# Tuning a minibinder against a nuclear transport factor 2 family protein

An arginine on a loop stands out at this binding site, with several parts of the starting binder gathered around it. It belongs to the target, a nuclear transport factor 2 family protein from Actinomycetes. The structures and outcomes described here are a structural model's predictions, plausible but never verified by measurement.

Target sequence: MDTYSVIRDAELALLSPAVRGDADRLRALLHPEFVEIGRSGRRWTREEILGALVNEESSETPTVDDWQFTDLADGLTLVTYLIRGDERDSRHSSLWDTSTGAPVMRFHQGTVVAGRHPASGSRHSGRSTGPFESG

Starting binder, 77 residues: MLETFKEIIKSSPSKEEALRKIREELAPYFSEETLNRIMKKLKNKPVEELEEILRQVIDYMDASSMGNIYIPKSFFQ

That arginine is the target's Arg39. Each step mutated the binder and was compared with the parent, the best design up to that point.

## Step 1: Pro28 to Met, Asp62 to Thr

Applied to this binder, methionine in place of Pro28 and threonine in place of Asp62 were predicted to be highly detrimental to binding. Pro28, in helix 2, had made a backbone hydrogen bond to target Arg88. Asp62, in helix 4, had hydrogen-bonded to target Ser40, Trp44 and the backbone of Arg39. The mutant could not be placed reliably. Threonine may be a poor substitute for that carboxylate, but either mutation could have been responsible, and the parent stayed.

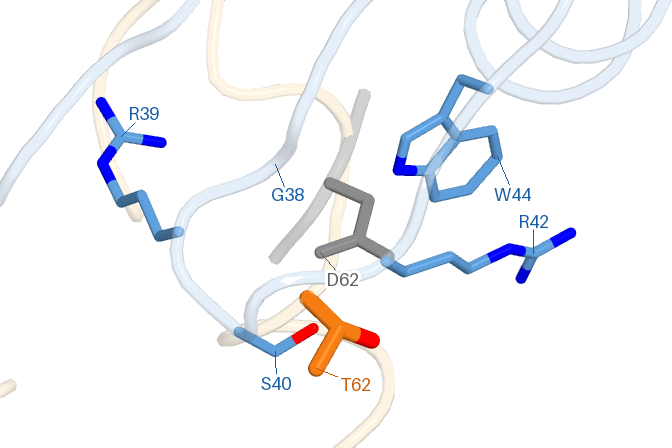
Threonine (orange) in place of Asp62 (gray), with target Arg39, Ser40 and Trp44 (blue). Here and below, any dashes link polar atoms that lie close in one sampled model; the text goes by what most predictions agree on, which may be fewer bonds.

## Step 2: Phe30 to Leu, Asp62 to Ile, Met66 to Phe

With leucine in place of Phe30, isoleucine in place of Asp62 and phenylalanine in place of Met66, the binder was expected to bind worse. Leu30 kept its predecessor's loop contacts with target Glu87 and Arg88. Where Met66 had touched target His108, Phe66 also reached hydrophobic target residues, including Leu14, Phe34 and Ile49. The nonpolar Ile62, however, lost the aspartate's hydrogen bonds, which perhaps outweighed the new packing. The trio was dropped.

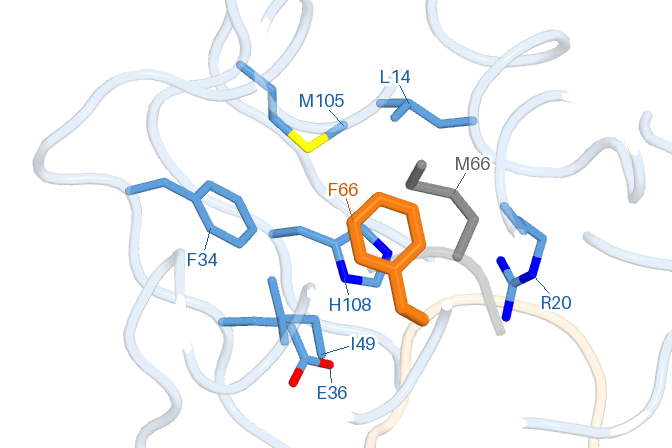
Phenylalanine in place of Met66, with target Leu14, Phe34, Ile49 and His108.

## Step 3: Pro72 to Leu

Leucine in place of Pro72 seemed to leave predicted affinity lower. Both residues rested against target Glu57, but the binder's Ser74 lost its hydrogen bond there, and its Tyr70 moved from target Ser59 to Glu57. Proline's ring restricts the backbone and may have steadied this loop. It was retained.

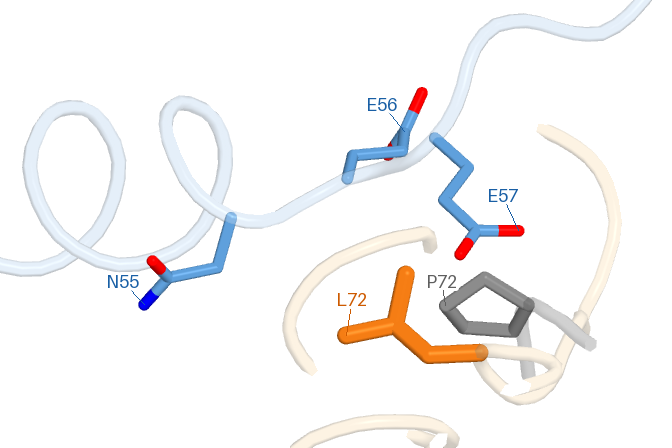
Leucine in place of Pro72, with target Glu56 and Glu57.

## Step 4: Phe30 to Glu, Ile69 to Ser

Glutamate in place of Phe30 and serine in place of Ile69 were predicted to harm binding severely. Both original loop residues had leaned on target Glu87, and Ile69 on Arg39 too. Glu30 only grazed the target, and Ser69 traded its packing for a hydrogen bond to Arg39. Removing hydrophobic bulk while adding an acid near Glu87 was a plausible cause. Neither mutation was kept.

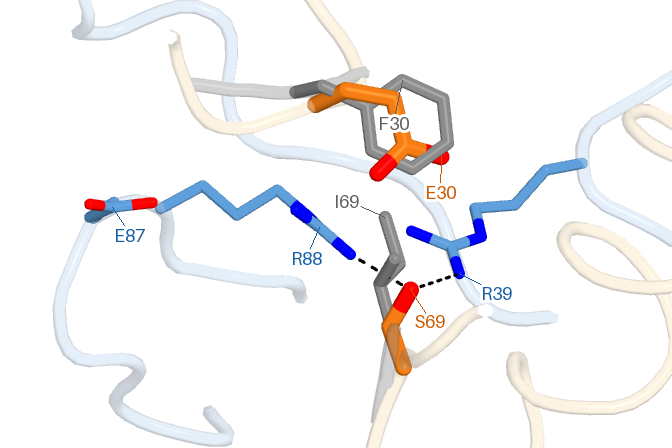
Serine in place of Ile69 and glutamate in place of Phe30, with target Arg39, Glu87 and Arg88.

## Step 5: Asn68 to Gln

Given glutamine in place of Asn68, the binder was expected to bind better. This loop asparagine had simply rested on target Gly85. Glutamine kept that contact, added packing against target Ser59 and Pro62, and hydrogen-bonded to Ser59 and the backbone of Asp86. Its extra methylene apparently brought the amide within reach of these partners. This design became the parent.

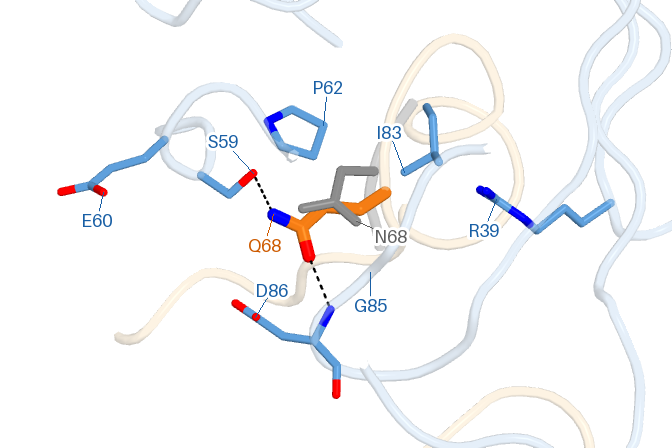
Glutamine in place of Asn68, with target Ser59, Pro62, Gly85 and Asp86.

## Step 6: Asp62 to Ser, Met66 to His, Gln68 to Ile

Serine in place of Asp62, histidine in place of Met66 and isoleucine in place of Gln68 appeared to leave computed affinity far lower. No dependable complex emerged. Met66 had contacted target Arg20 and His108, while Asp62 and Gln68 had each anchored a cluster of hydrogen bonds. Disturbing both clusters may have been too much, though blame could not be apportioned. The parent stood.

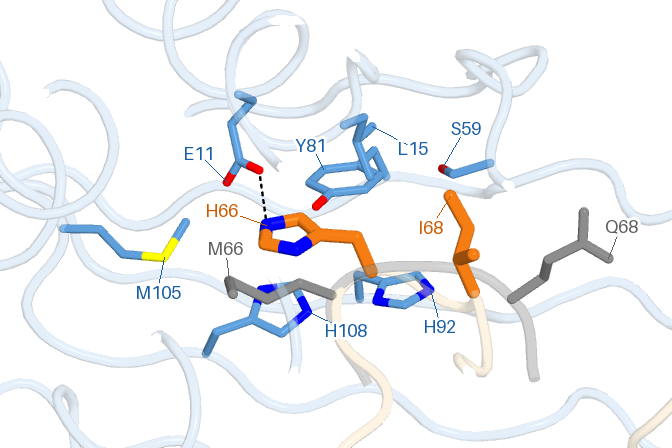
Histidine in place of Met66 and isoleucine in place of Gln68, with target Ser59, His92 and His108.

## Step 7: Glu32 to Tyr, Glu33 to Val, Thr34 to Tyr

In helix 3, tyrosine in place of Glu32, valine in place of Glu33 and tyrosine in place of Thr34 were predicted to be very damaging to binding. Only Thr34 had touched the target consistently, packing against and hydrogen-bonding to Glu87. A large ring may not have fitted there, but the mutant's position was too uncertain to tell. All were discarded.

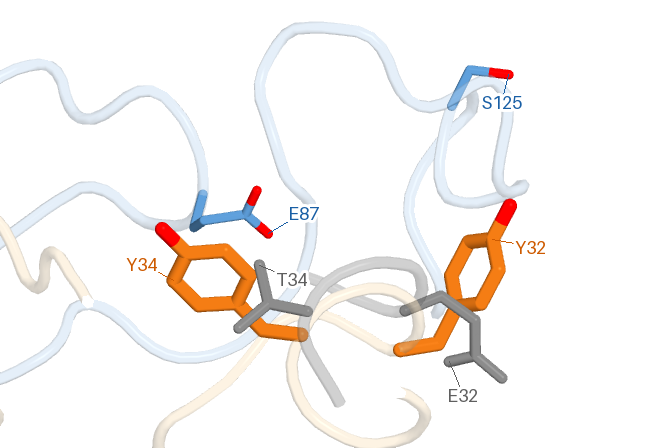
Tyrosines in place of Thr34 and Glu32, with target Glu87 and Ser125.

## Step 8: Gln68 to Glu

With glutamate in place of Gln68, the binder was modelled to bind worse. Glutamate still met target Pro62, Gly85 and the Asp86 backbone, but lost Ser59 and put a negative charge close to Asp86. Since the two side chains are almost the same shape, charge was the likely problem. Glutamine stayed.

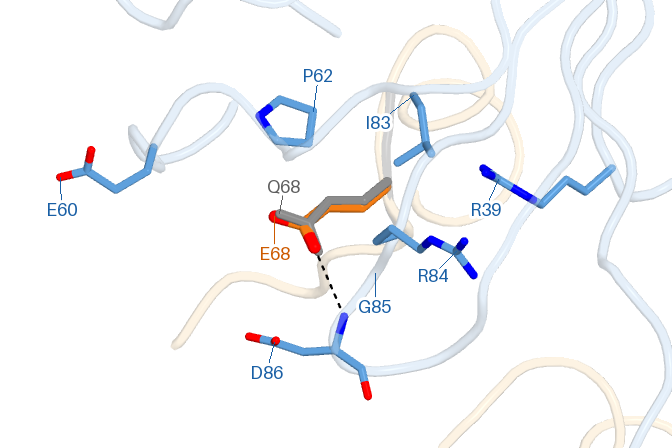
Glutamate in place of Gln68, with target Pro62, Gly85 and Asp86.

## Step 9: Met61 to Ile

It would seem that isoleucine in place of Met61 left predicted affinity about where it was. Either helix 4 residue packed against target Arg39 and bonded to it through the backbone, which a change of side chain need not disturb. The binder's Ser64 lost a hydrogen bond to Arg39 at little apparent cost. The parent kept methionine.

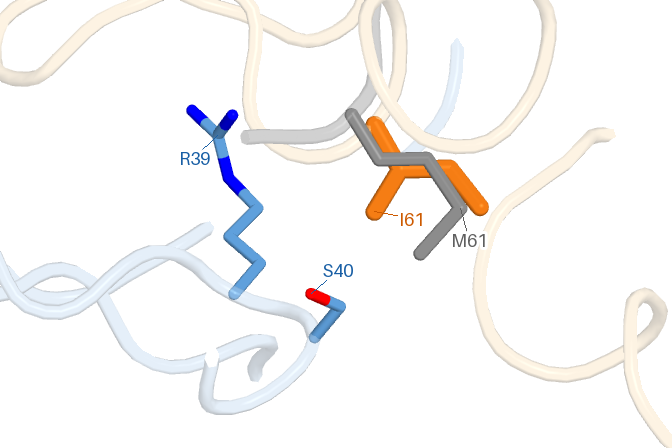
Isoleucine in place of Met61, with target Arg39 and Ser40.

## Step 10: Met1 to Pro, Met61 to Arg, Tyr70 to Thr

Proline in place of Met1, arginine in place of Met61 and threonine in place of Tyr70 were predicted to impair binding greatly. Met1 had touched target Ser40, Met61 had met Arg39, and Tyr70 had lain along the target loop from Glu57 to Ser59. The mutant found no trustworthy binding position, so repulsion between arginines and loss of the aromatic ring remained conjectures. The set was rejected.

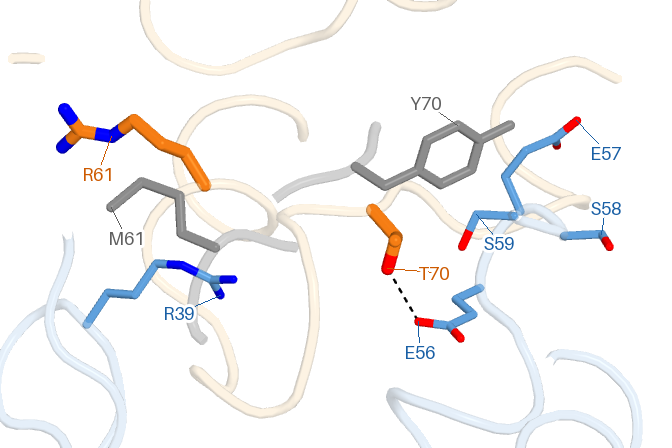
Threonine in place of Tyr70 and arginine in place of Met61, with target Arg39, Glu57, Ser58 and Ser59.

## Step 11: Ser31 to Gln, Met66 to Gly

Once glutamine was put in place of Ser31 and glycine in place of Met66, the binder was expected to bind better. Ser31 had hydrogen-bonded to target Glu87; Gln31 bonded to its backbone and packed against it as well. Gly66 exchanged methionine's packing on target His108 for a backbone hydrogen bond, and the binder's Ser64 took over the bond to target Arg20. The whole binder shifted, perhaps because glycine let the loop settle differently, although neither mutation was tested alone. Both entered the parent.

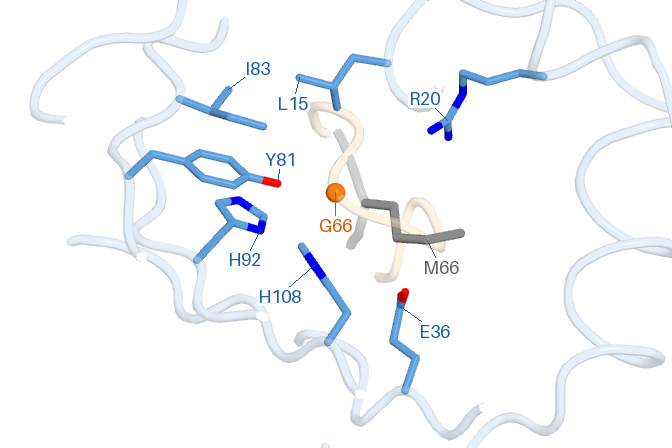
Glycine in place of Met66, with target Arg20, Glu36 and His108.

## Step 12: Ala63 to Val

Valine in place of Ala63 seemed to leave computed affinity essentially unchanged. The loop alanine had hardly reached the target, whereas valine nestled against its Trp44, Ile49, Ala52 and Leu53. Meanwhile the binder's Ser64, Ser65 and Gln68 lost contacts with target Ile49, Glu36 and Ser59, respectively. Gains and losses may have cancelled, and alanine remained.

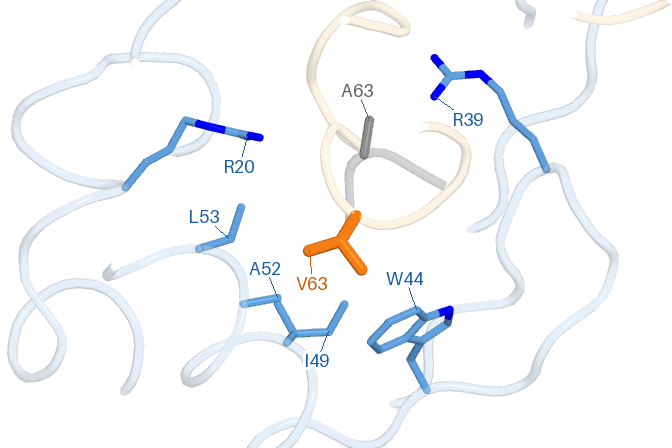
Valine in place of Ala63, with target Trp44, Ile49, Ala52 and Leu53.

## Step 13: Leu2 to Glu, Phe5 to Leu, Lys15 to Ala

Applied together, glutamate in place of Leu2, leucine in place of Phe5 and alanine in place of Lys15 were predicted to benefit binding. These positions in helices 1 and 2 had no lasting target contact before or after. The binder's Met1 gained a backbone hydrogen bond with target Ser40, while its Ser74 lost a bond to target Glu57. The effect was presumably indirect, and the contacts did not fully explain it. All three were carried forward.

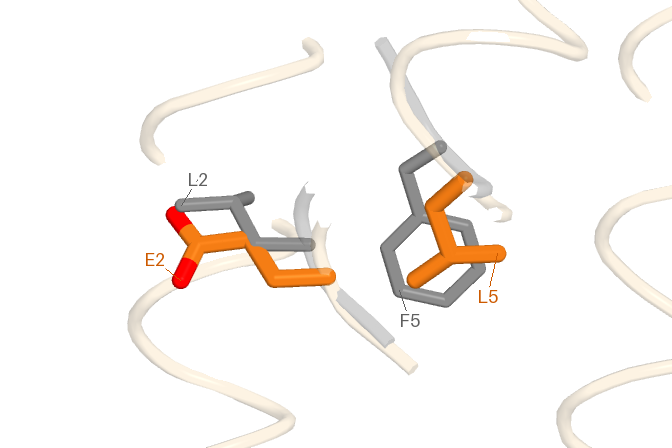
Glutamate in place of Leu2 and leucine in place of Phe5, with no target residue near enough to draw.

## Step 14: Lys40 to Glu, Ser65 to Gln

With glutamate in place of Lys40 and glutamine in place of Ser65, the binder was expected to bind less well. Position 40, in helix 3, stayed clear of the target. Gln65 kept serine's backbone bond to target Glu36 and reached target Leu14, Leu30, Phe34 and Leu53, greasy surroundings that may suit an amide poorly. The binder's Gln68 also parted from target Ser59. The parent was unchanged.

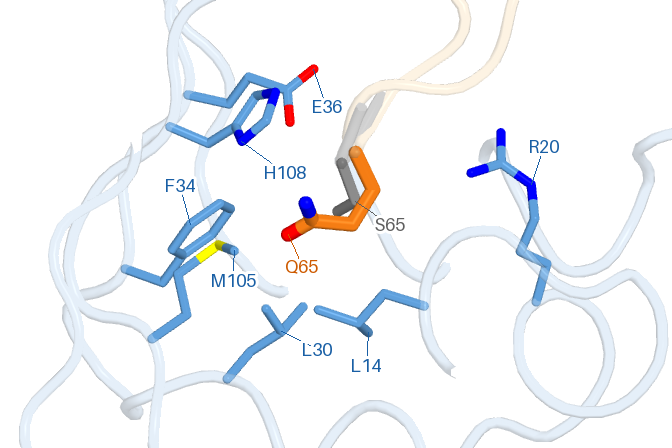
Glutamine in place of Ser65, with target Leu14, Leu30, Phe34 and Glu36.

## Step 15: Phe30 to His, Ile69 to Gln

Histidine in place of Phe30 and glutamine in place of Ile69 appeared to lower predicted affinity. His30 kept the backbone bond to target Arg88 but no longer packed on Glu87, and Gln69 touched target Glu87 but lost Arg39. As in step 4, polar replacements seemed less able to cover the carbon-rich stems of these charged side chains. The pair was set aside.

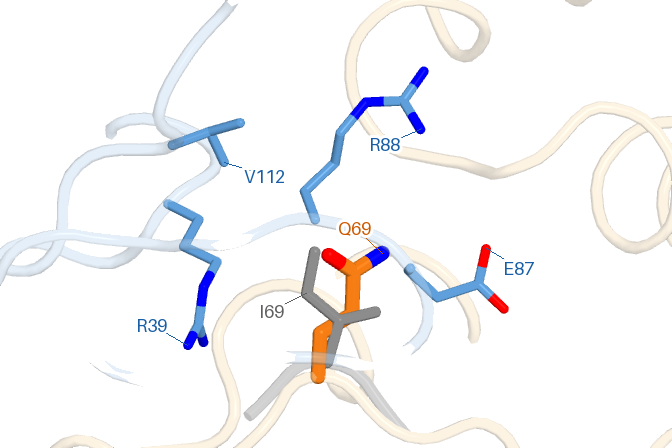
Glutamine in place of Ile69, with target Arg39, Glu87 and Arg88.

## Step 16: Arg37 to Val, Ser74 to Pro

Valine in place of Arg37 and proline in place of Ser74 were predicted to be strongly detrimental to binding. Position 37, in helix 3, had no regular target contact, and position 74 merely brushed target Glu57 in both designs. Yet the binder shifted, and its Ser64 left target Arg20 and Ile49 for Arg39. The mutated residues' own contacts did not explain so large a decline. The parent stayed.

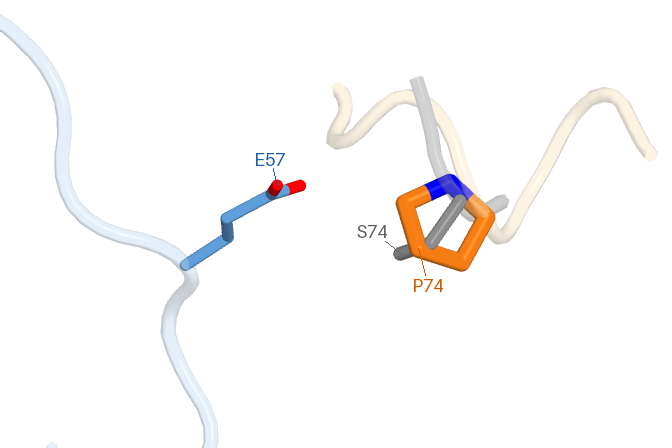
Proline in place of Ser74, with target Glu57.

## Step 17: Met1 to Leu, Lys40 to Gln

Given leucine in place of Met1 and glutamine in place of Lys40, the binder was modelled to bind worse. Leu1 reproduced methionine's contacts with target Ser40, and binder position 40 again made no steady contact. The binder's Tyr60 lost its hydrogen bond to target Glu56, while its Ser74 gained one to Glu57, leaving no clear cause. Neither mutation was adopted.

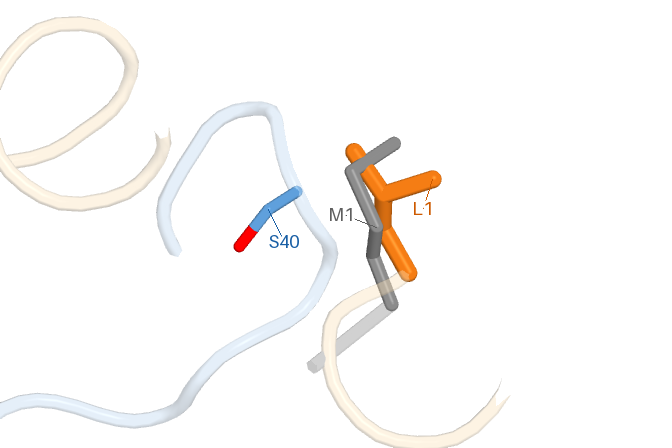
Leucine in place of Met1, with target Ser40.

## Step 18: Gln68 to Ala

It would seem that alanine in place of Gln68 left predicted affinity lower. Alanine touched only target Pro62, giving up Gly85 and the hydrogen bonds to Ser59 and the Asp86 backbone. With asparagine and glutamate also faring worse than glutamine, the position apparently needed both reach and a neutral amide. Glutamine was kept.

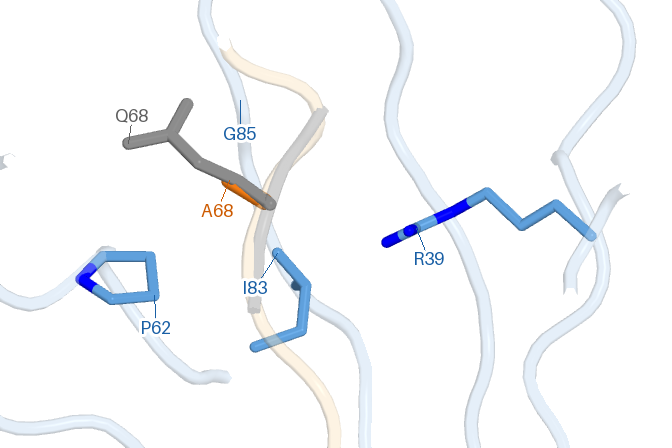
Alanine in place of Gln68, with the old binder overlaid on the new pose and target Arg39, Pro62 and Gly85.

## The resulting binder

The best design was the parent from step 13, carrying Glu2, Leu5, Ala15, Gln31, Gly66 and Gln68. It was predicted to bind far better than the starting binder, with a confidently modelled interface.

Final sequence: MEETLKEIIKSSPSAEEALRKIREELAPYFQEETLNRIMKKLKNKPVEELEEILRQVIDYMDASSGGQIYIPKSFFQ

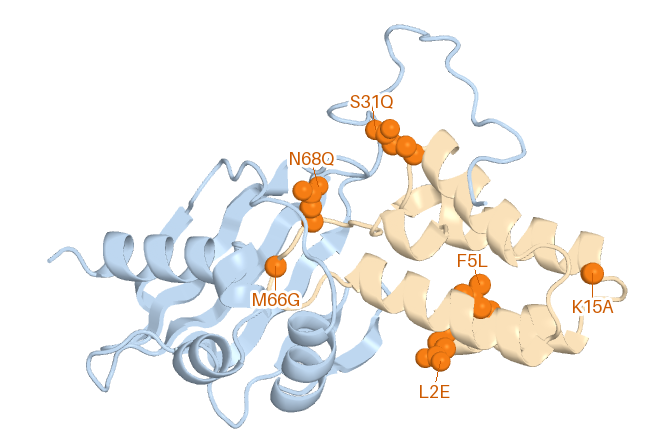
The final complex, with the target pale blue, the binder pale orange and the side chains that differ from the start as orange spheres.

## What this target wants from a binder

The clearest preference in the predictions was for glutamine at binder position 68, long enough to reach target Ser59 and the Asp86 backbone, and uncharged beside that aspartate. They also favored aspartate at 62, bonded to target Ser40 and Trp44, and hydrophobic Phe30 and Ile69 against target Glu87 and Arg39, although those positions were only ever changed in combinations.

Elsewhere, the favored design held target Glu87 with Gln31 and Thr34, and laid Tyr70 and Pro72 along the target's Glu57 loop. Its small residues from 64 to 66 made backbone hydrogen bonds to target Arg20, Glu36 and His108. Position 61 accepted methionine or isoleucine.

The predictions argued against an acid or a short side chain at 68, leucine at 72, and polar replacements at 30 and 69 together. Designs with added bulk at 63, 65 or 66 reached hydrophobic target residues without any predicted gain, so the model favored preserving the existing hydrogen bonds over simply adding packing.